A tryptophan sits on a loop between two strands of the target, an exonuclease domain-containing protein from Leptospira (the sequence may be just one of its domains). That loop, its strands and the neighboring helices form the site for an 85-residue minibinder, which meets them with two helices. The structures here are computed rather than measured, so read every effect on binding as a prediction.

Target sequence: MKEGLQIVFLDLETTGLDVFRDRIVEIGMIALFWDGWVWRISKIFTSLVNPEMPIPLPATKIHGITDAMVENAPTLSKIQDRIKNTISDLPLCGYNIINFDIPLLKNEFARIGSLCPFPSQEIIDPYRIFRKRESGKHDLKSAVRFYAHIEPKIVHRAIYDCIGAIRVFKGQLFLYDEFNQANDPIQAMVDDSGVLFQS

Starting binder: MSFEEKLEKLEEKKEKAQEKLFEEFRKDKRKLKEELEKAESPEEKRKIRRKLFEGENEFFELQMSASRKFAKKEAKIKKKDEEKQ

Modelled complex:
Amino acid sequence: MKEGLQIVFLDLETTGLDVFRDRIVEIGMIALFWDGWVWRISKIFTSLVNPEMPIPLPATKIHGITDAMVENAPTLSKIQDRIKNTISDLPLCGYNIINFDIPLLKNEFARIGSLCPFPSQEIIDPYRIFRKRESGKHDLKSAVRFYAHIEPKIVHRAIYDCIGAIRVFKGQLFLYDEFNQANDPIQAMVDDSGVLFQS
Amino acid sequence: MSFEEKLEKLEEKKEKAQEKLFEEFRKDKRKLKEELEKAESPEEKRKIRRKLFEGENEFFELQMSASRKFAKKEAKIKKKDEEKQ
């Protein structure tokens, strides 16, 4: 791995699972920096987000975020520049972000009349890597058990799911020779996360 | 001490603690990498690689723990300053 490489880990809590209609209620991002020797945490950004709509009870039961908690939180419009500046042009990583977090955030930025923050980023998605290579349950808690050998606590906040994705990412890099012996391990993980489009 | 001076001192303390933590862990990782270089069997190499992986995970957890502690201290400083307005 090149010294100076950074990766941004991303996770969202939302009003629901519909990437076209649901909205962000919490965002968590952790930037890791490879100093040639170890991964260092270079930045942590987390914020509650006022979704400008009621939070359905089923969503609150999952993540514990209530209307009262977000009432005085910033809107997405208010924090959009902090999100864009944290992501920058860096590789993104997150658990199932290709199918969920990325399309949801793209639709949310479209809703507020703003530019998509990651139209061309390299993406690592440990969920897709796990699903291709191992059988069984592929939820984040199962992945953390499998790759990091840690019993994850039940945590329903975006920053904790970022931590989980980091644990899985590091475990996949460790476990799979295709990644850890590659000339460019990060590109190998990007390639394994992606879908090759024939157009 | 002013609000700005308190925040600056906290950031300096945070940076110093992070560098100390990092250097202690780099020493441990360097020793294991030297052992890996000398290892002669695939089984011995796998054991050392596992130790490196476990050490990386512990280091990440220590970094997260330190970050939470400093974030709490920062929040207390900001809250007290808001109360003085």

Each step edits the working design, the best binder so far, and is judged against it. Edited residues always belong to the binder.

## Step 1: Positions 19 and 63

Problem: What does E19->Y + Q63->F do? E19, on the first helix, forms a salt bridge with target R40. Q63, on the second, hydrogen-bonds to the backbone of target W39 and I41 and packs against I41.

Solution: Predicted binding is greatly reduced, and no reliable complex emerges. Tyrosine lacks the charge and phenylalanine cannot make those hydrogen bonds, so either loss could be responsible.

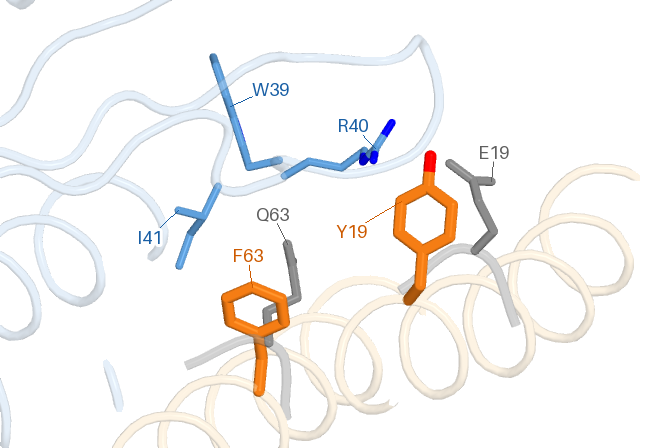
Q63->F + E19->Y beside target W39, R40 and I41, with old side chains gray, new ones orange and target residues blue. Throughout, dashed lines are the polar contacts of just the one model drawn; the text counts only contacts that most of the models share.

## Step 2: Position 30

Problem: R30, on the first helix, lies against the target's loop tryptophan, W37. How does R30->Q fare?

Solution: Predicted binding is essentially unchanged, and the edit is dropped. Glutamine also rests on W37, suggesting that this contact needs no positive charge.

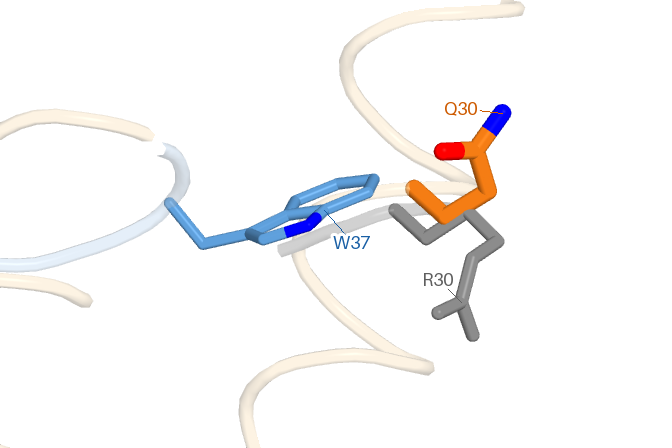
R30->Q beside target W37.

## Step 3: Positions 56 and 60

Problem: On the second helix, E56 has a backbone hydrogen bond with target K170, while F60 packs against target I41, I163 and I166. What follows from E56->N + F60->A?

Solution: The pair scores far below the working design, with no trustworthy placement on the target. Removing a large ring from among isoleucines plausibly leaves a hole, though the lost charge at 56 may also matter.

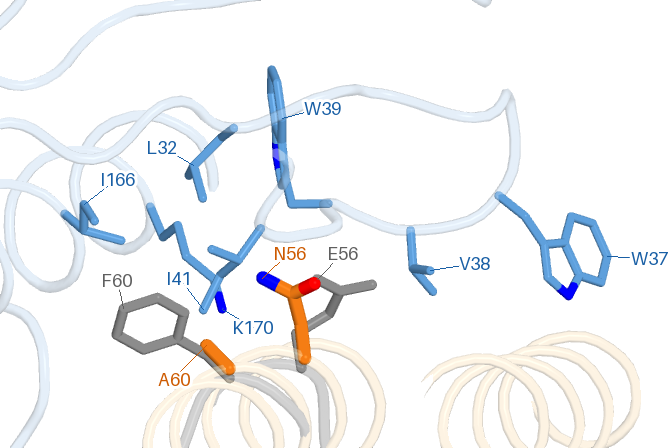
F60->A + E56->N overlaid on the earlier design's pose, near target I41, I166 and K170.

## Step 4: Position 29

Problem: K29 packs against target W37 and hydrogen-bonds to its backbone. What is the effect of K29->Q?

Solution: The score is about level, so K29 stays. Glutamine only grazes target W37 and V38, but binder K33 gains a hydrogen bond to the backbone of target G36, which may compensate.

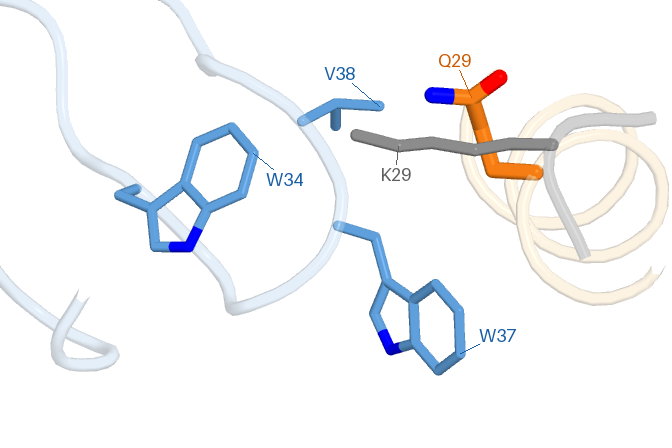
K29->Q near target W34, W37 and V38.

## Step 5: Position 63

Problem: Q63 both packs on target I41 and hydrogen-bonds to the backbone of that strand. How does Q63->M compare?

Solution: It is predicted to diminish binding and is discarded. Methionine keeps the packing but loses the hydrogen bonds, and new contacts between binder R68 and target Y160 do not make up the difference. The strand's backbone probably wants a polar partner, which fits step 1 too.

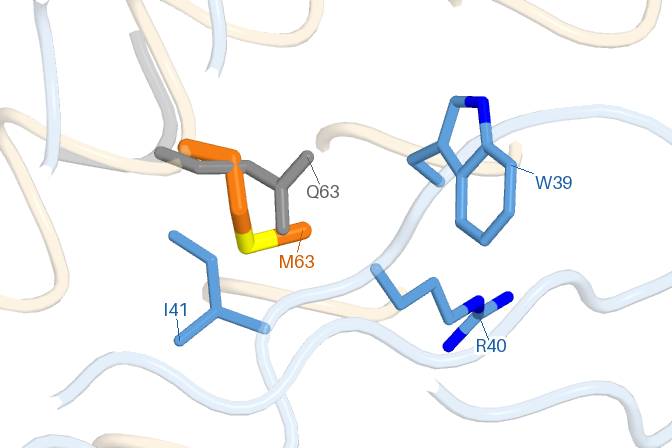
Q63->M beside target W39, R40 and I41.

## Step 6: Positions 49 and 57

Problem: On the second helix, R49 brushes target F174, and N57 brushes target A148 and K170. What comes of R49->I + N57->Q?

Solution: The prediction is roughly a tie, and neither edit is kept. I49 remains marginal. The longer Q57 packs on target A148 and hydrogen-bonds to its backbone, a reminder that added contacts need not raise the score.

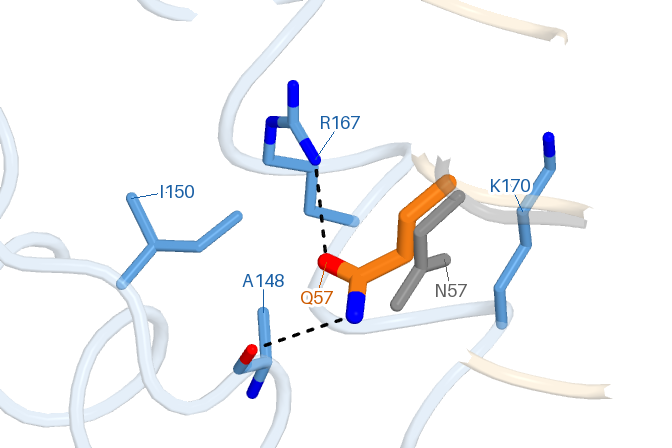
N57->Q near target A148, R167 and K170.

## Step 7: Position 61

Problem: E61, on the second helix, forms a salt bridge with target R167. What happens when E61->D shortens the side chain by one carbon?

Solution: Predicted binding is improved, and D61 joins the working design. The bridge to R167 persists, while the one from binder E19 to target R40 disappears. The contacts do not explain the gain, though a shorter acid may give up less flexibility on pairing.

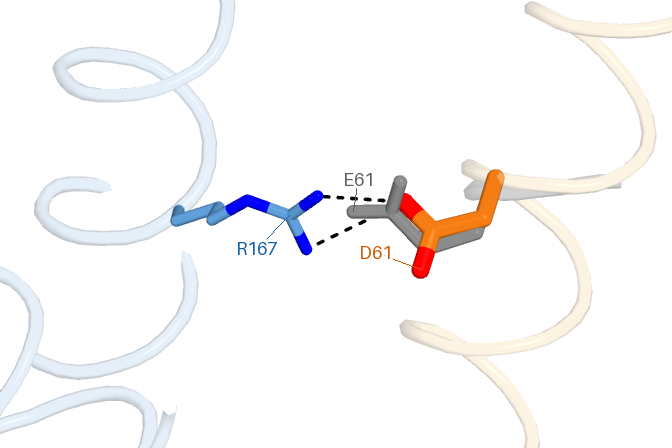
E61->D beside target R167.

## Step 8: Position 68

Problem: R68, farther along the second helix, makes only glancing contact with target Y160 and I163. Where does R68->K rank?

Solution: It scores about the same, and R68 remains. Lysine hydrogen-bonds to target Y160, but a bond at the rim probably competes with water and adds little.

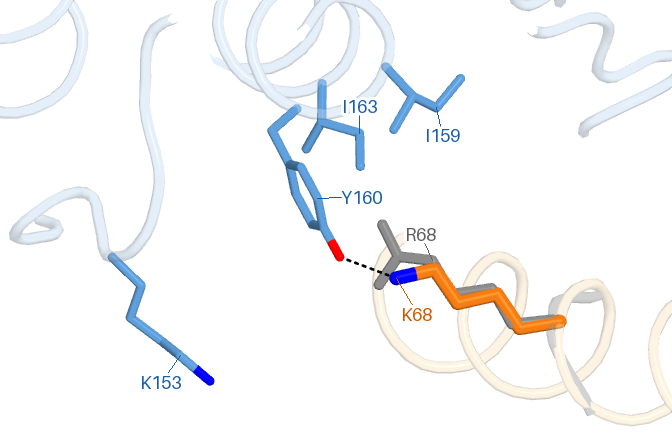
R68->K near target Y160 and I163.

## Step 9: Positions 60 and 61

Problem: In the working design, F60 packs on target I41 and I166, and D61 pairs with target R167. What does F60->E + D61->Q do?

Solution: The variant comes out far behind in the prediction. E60 takes over the salt bridge to R167, which Q61 hardly reaches, and the isoleucine packing is gone. A relocated ion pair apparently cannot replace the original ring and acid together.

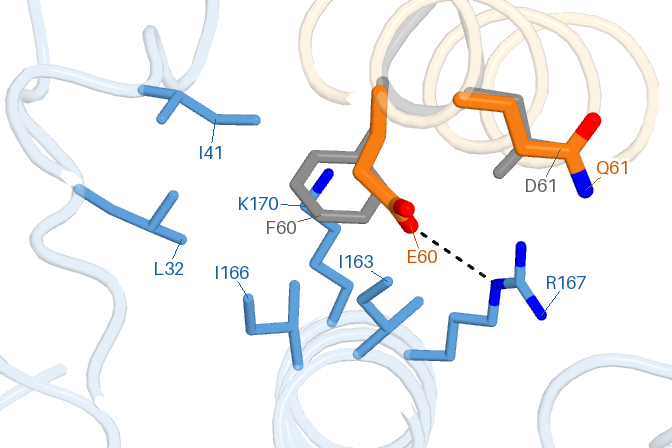
F60->E + D61->Q near target I41, I166 and R167.

## Step 10: Position 60

Problem: F60->I exchanges the ring lying on target I41 and I166 for a smaller, branched hydrocarbon. What is the result?

Solution: The edit is inferior by the score, so F60 stays. Isoleucine keeps the contact with I166 but loses I41, although binder F53 and E56 gain contacts on the target's helices. The position seems to need enough reach to span strand and helix, as well as a nonpolar surface.

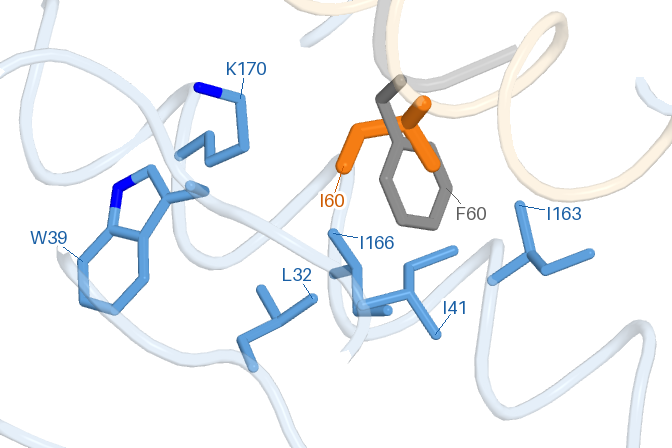
I60 replacing F60, near target L32, I41, I163 and I166.

## Step 11: Positions 22 and 60

Problem: F22, on the first helix, packs against target V38 and R40, while F60 lies on target I41 and I166. How does F22->L + F60->R fare?

Solution: Predicted binding is sharply reduced, and the complex has no dependable model. Placing a charge among isoleucines is the likelier cause, although the leucine's share is unknown.

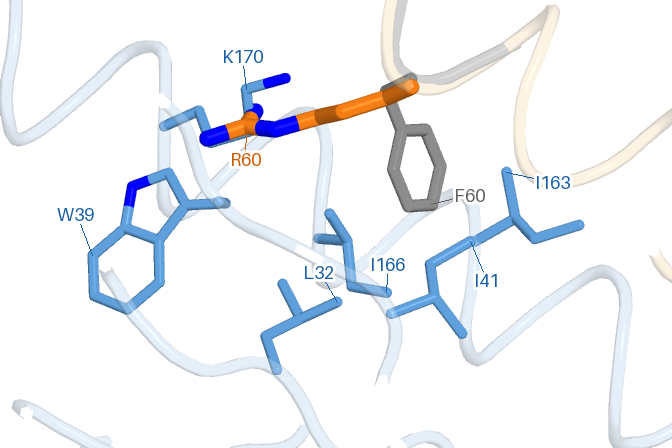
F60->R overlaid on the earlier design's pose, near target I41, I163 and I166.

## Step 12: Position 60

Problem: F60->Y adds a hydroxyl to the ring that touches target I41 and I166. What does the prediction make of it?

Solution: Tyrosine scores far below phenylalanine and yields no convincing pose. The hydroxyl may be crowded, or buried without a hydrogen-bond partner. Taken with step 10, this suggests a pocket selective for both shape and nonpolar character.

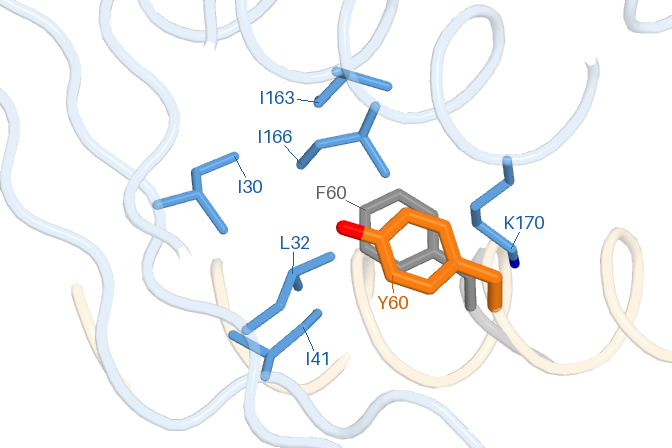
F60->Y near target I30, L32, I41 and I166.

## Step 13: Positions 29 and 64

Problem: K29 touches the ring and backbone of target W37. M64, on the second helix, packs against target I30, I41, I44 and I163. What follows from K29->L + M64->W?

Solution: Predicted binding hardly moves, and the pair is set aside. L29 keeps the packing without the hydrogen bond. W64 trades target I30 for I159 and Y160, so there seems to be room for bulk, though the edits could offset each other.

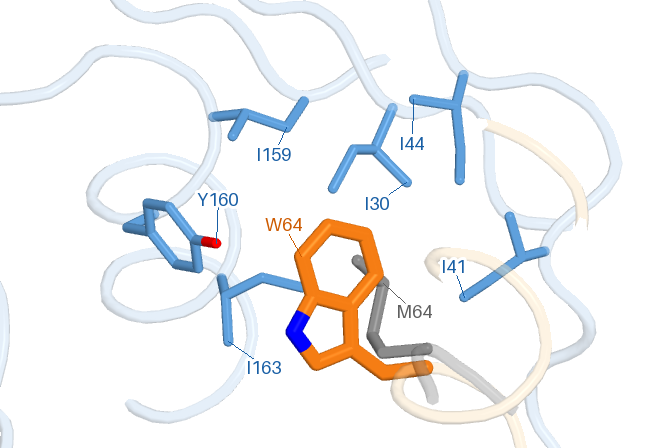
M64->W among target I41, I44, I159, Y160 and I163.

## Step 14: Positions 49 and 61

Problem: R49 now packs against target F174, and D61 pairs with target R167. How does R49->L + D61->E compare?

Solution: It comes out behind in the prediction. L49 only skims F174, while E61 keeps the salt bridge. Undoing step 7 may be enough to explain the drop, so leucine's effect is uncertain.

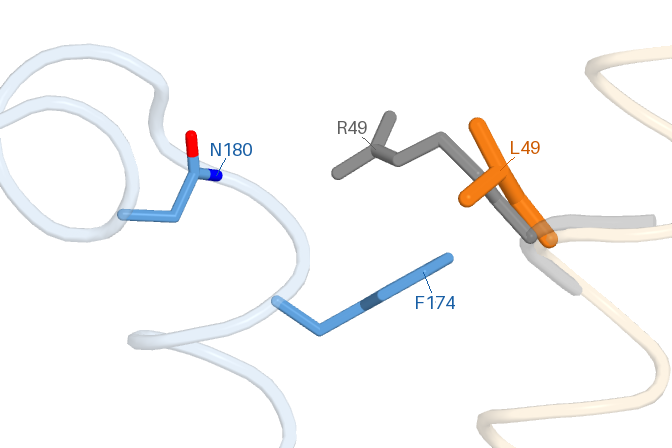
R49->L near target F174 and N180.

## Step 15: Positions 26 and 53

Problem: R26, on the first helix, rests on target W37, close to the like-charged target R40. F53, on the second, covers target K170, G171 and F174. What does R26->N + F53->V do?

Solution: The pair is predicted to diminish binding. N26 hydrogen-bonds to W37, and V53 retains only F174. Glycine leaves space that a neighboring ring can fill, so valine may be too small, but lost packing at 26 could also contribute.

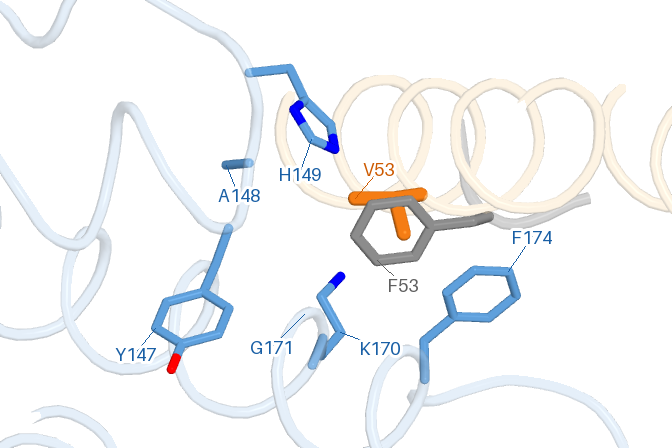
F53->V near target K170, G171 and F174.

## Step 16: Positions 29 and 61

Problem: K29 holds the backbone and ring of target W37, and D61 bridges to target R167. What comes of K29->L + D61->A?

Solution: This variant scores below the working design. L29 still packs on W37, but A61 has almost no contact with R167. Since L29 was part of a tie in step 13, the missing salt bridge is the stronger suspect.

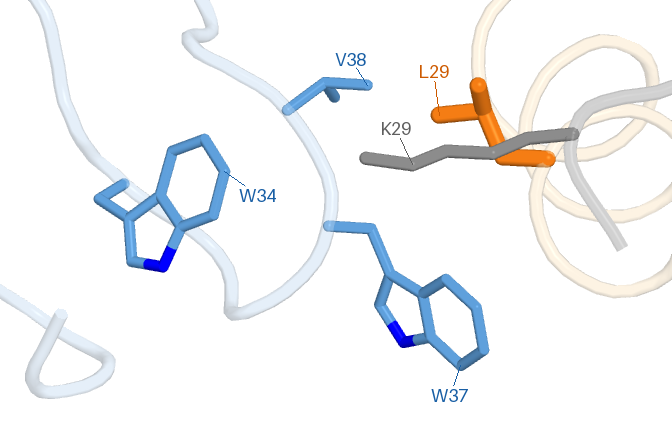
K29->L near target W34, W37 and V38.

## Step 17: Positions 22 and 49

Problem: F22 lies on target V38 and R40, and R49 on target F174. How does F22->M + R49->H fare?

Solution: Predicted binding is reduced, and both edits are dropped. M22 keeps the same partners, whereas H49 scarcely meets F174. Weaker packing there might matter, but binder R50 picks up that ring, so the contacts give no clear explanation.

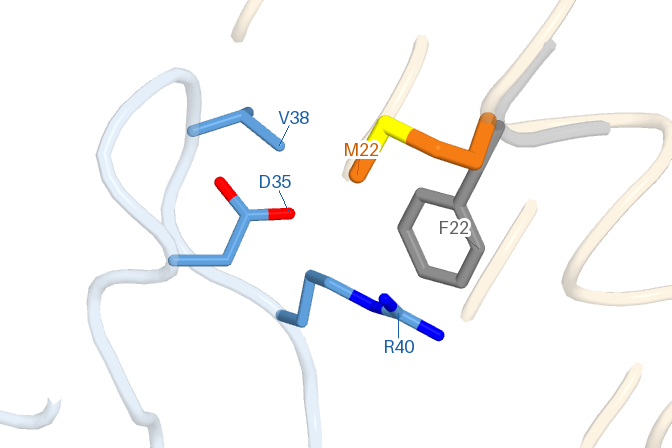
F22->M near target D35, V38 and R40.

## Step 18: Positions 22 and 67

Problem: F22 packs on target V38 and R40, while S67, on the second helix, just grazes target I44. What is the effect of F22->V + S67->W?

Solution: The pair is superior by the score, and both edits enter the working design. V22 keeps only R40, while W67 spreads across target I41, S42, K43 and I44. Binder Q18 gains a hydrogen bond to the backbone of target I41, and binder E19 regains its bridge to R40. Covering the strand with a broad ring is a plausible benefit, but the smaller valine may also help the helix settle, and neither edit is tested alone.

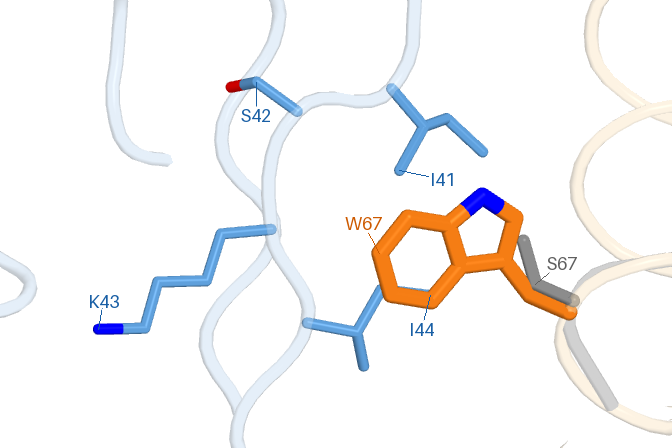
S67->W beside target I41, S42, K43 and I44.

## What the target wants

The best design overall carries F22->V + E61->D + S67->W. It scores far above the start, and its interface is modeled with confidence.

Final binder: MSFEEKLEKLEEKKEKAQEKLVEEFRKDKRKLKEELEKAESPEEKRKIRRKLFEGENEFFDLQMSAWRKFAKKEAKIKKKDEEKQ

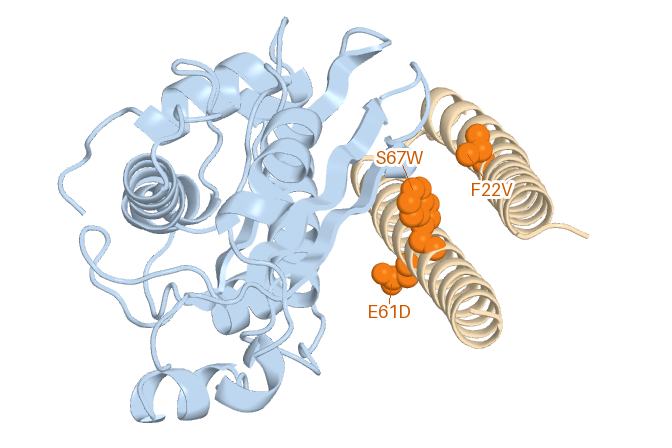
The whole final complex, with the target pale blue, the binder pale orange and the side chains that differ from the start as orange spheres.

The predictions favor an interface centered on the binder's second helix. Position 60 wants phenylalanine, which ends up among target L32, I41, I163 and I166, with a sizable nonpolar residue at 64 beside it. Position 63 favors glutamine for the backbone of target W39 and I41. Position 61 favors an acid facing target R167, with aspartate ahead of glutamate.

Paired edits give more tentative support to phenylalanine at 53, over target G171 and F174, and to tryptophan at 67 along the strand, together with valine at 22. The first helix wraps target W37 and appears more forgiving, with glutamine tolerated at 29 or 30.

By these predictions, avoid shrinking F60 or giving it a hydroxyl or charge, making 63 nonpolar, or removing the acid at 61. Extra hydrogen bonds at the rim, as from 57 or 68, bring no clear predicted gain.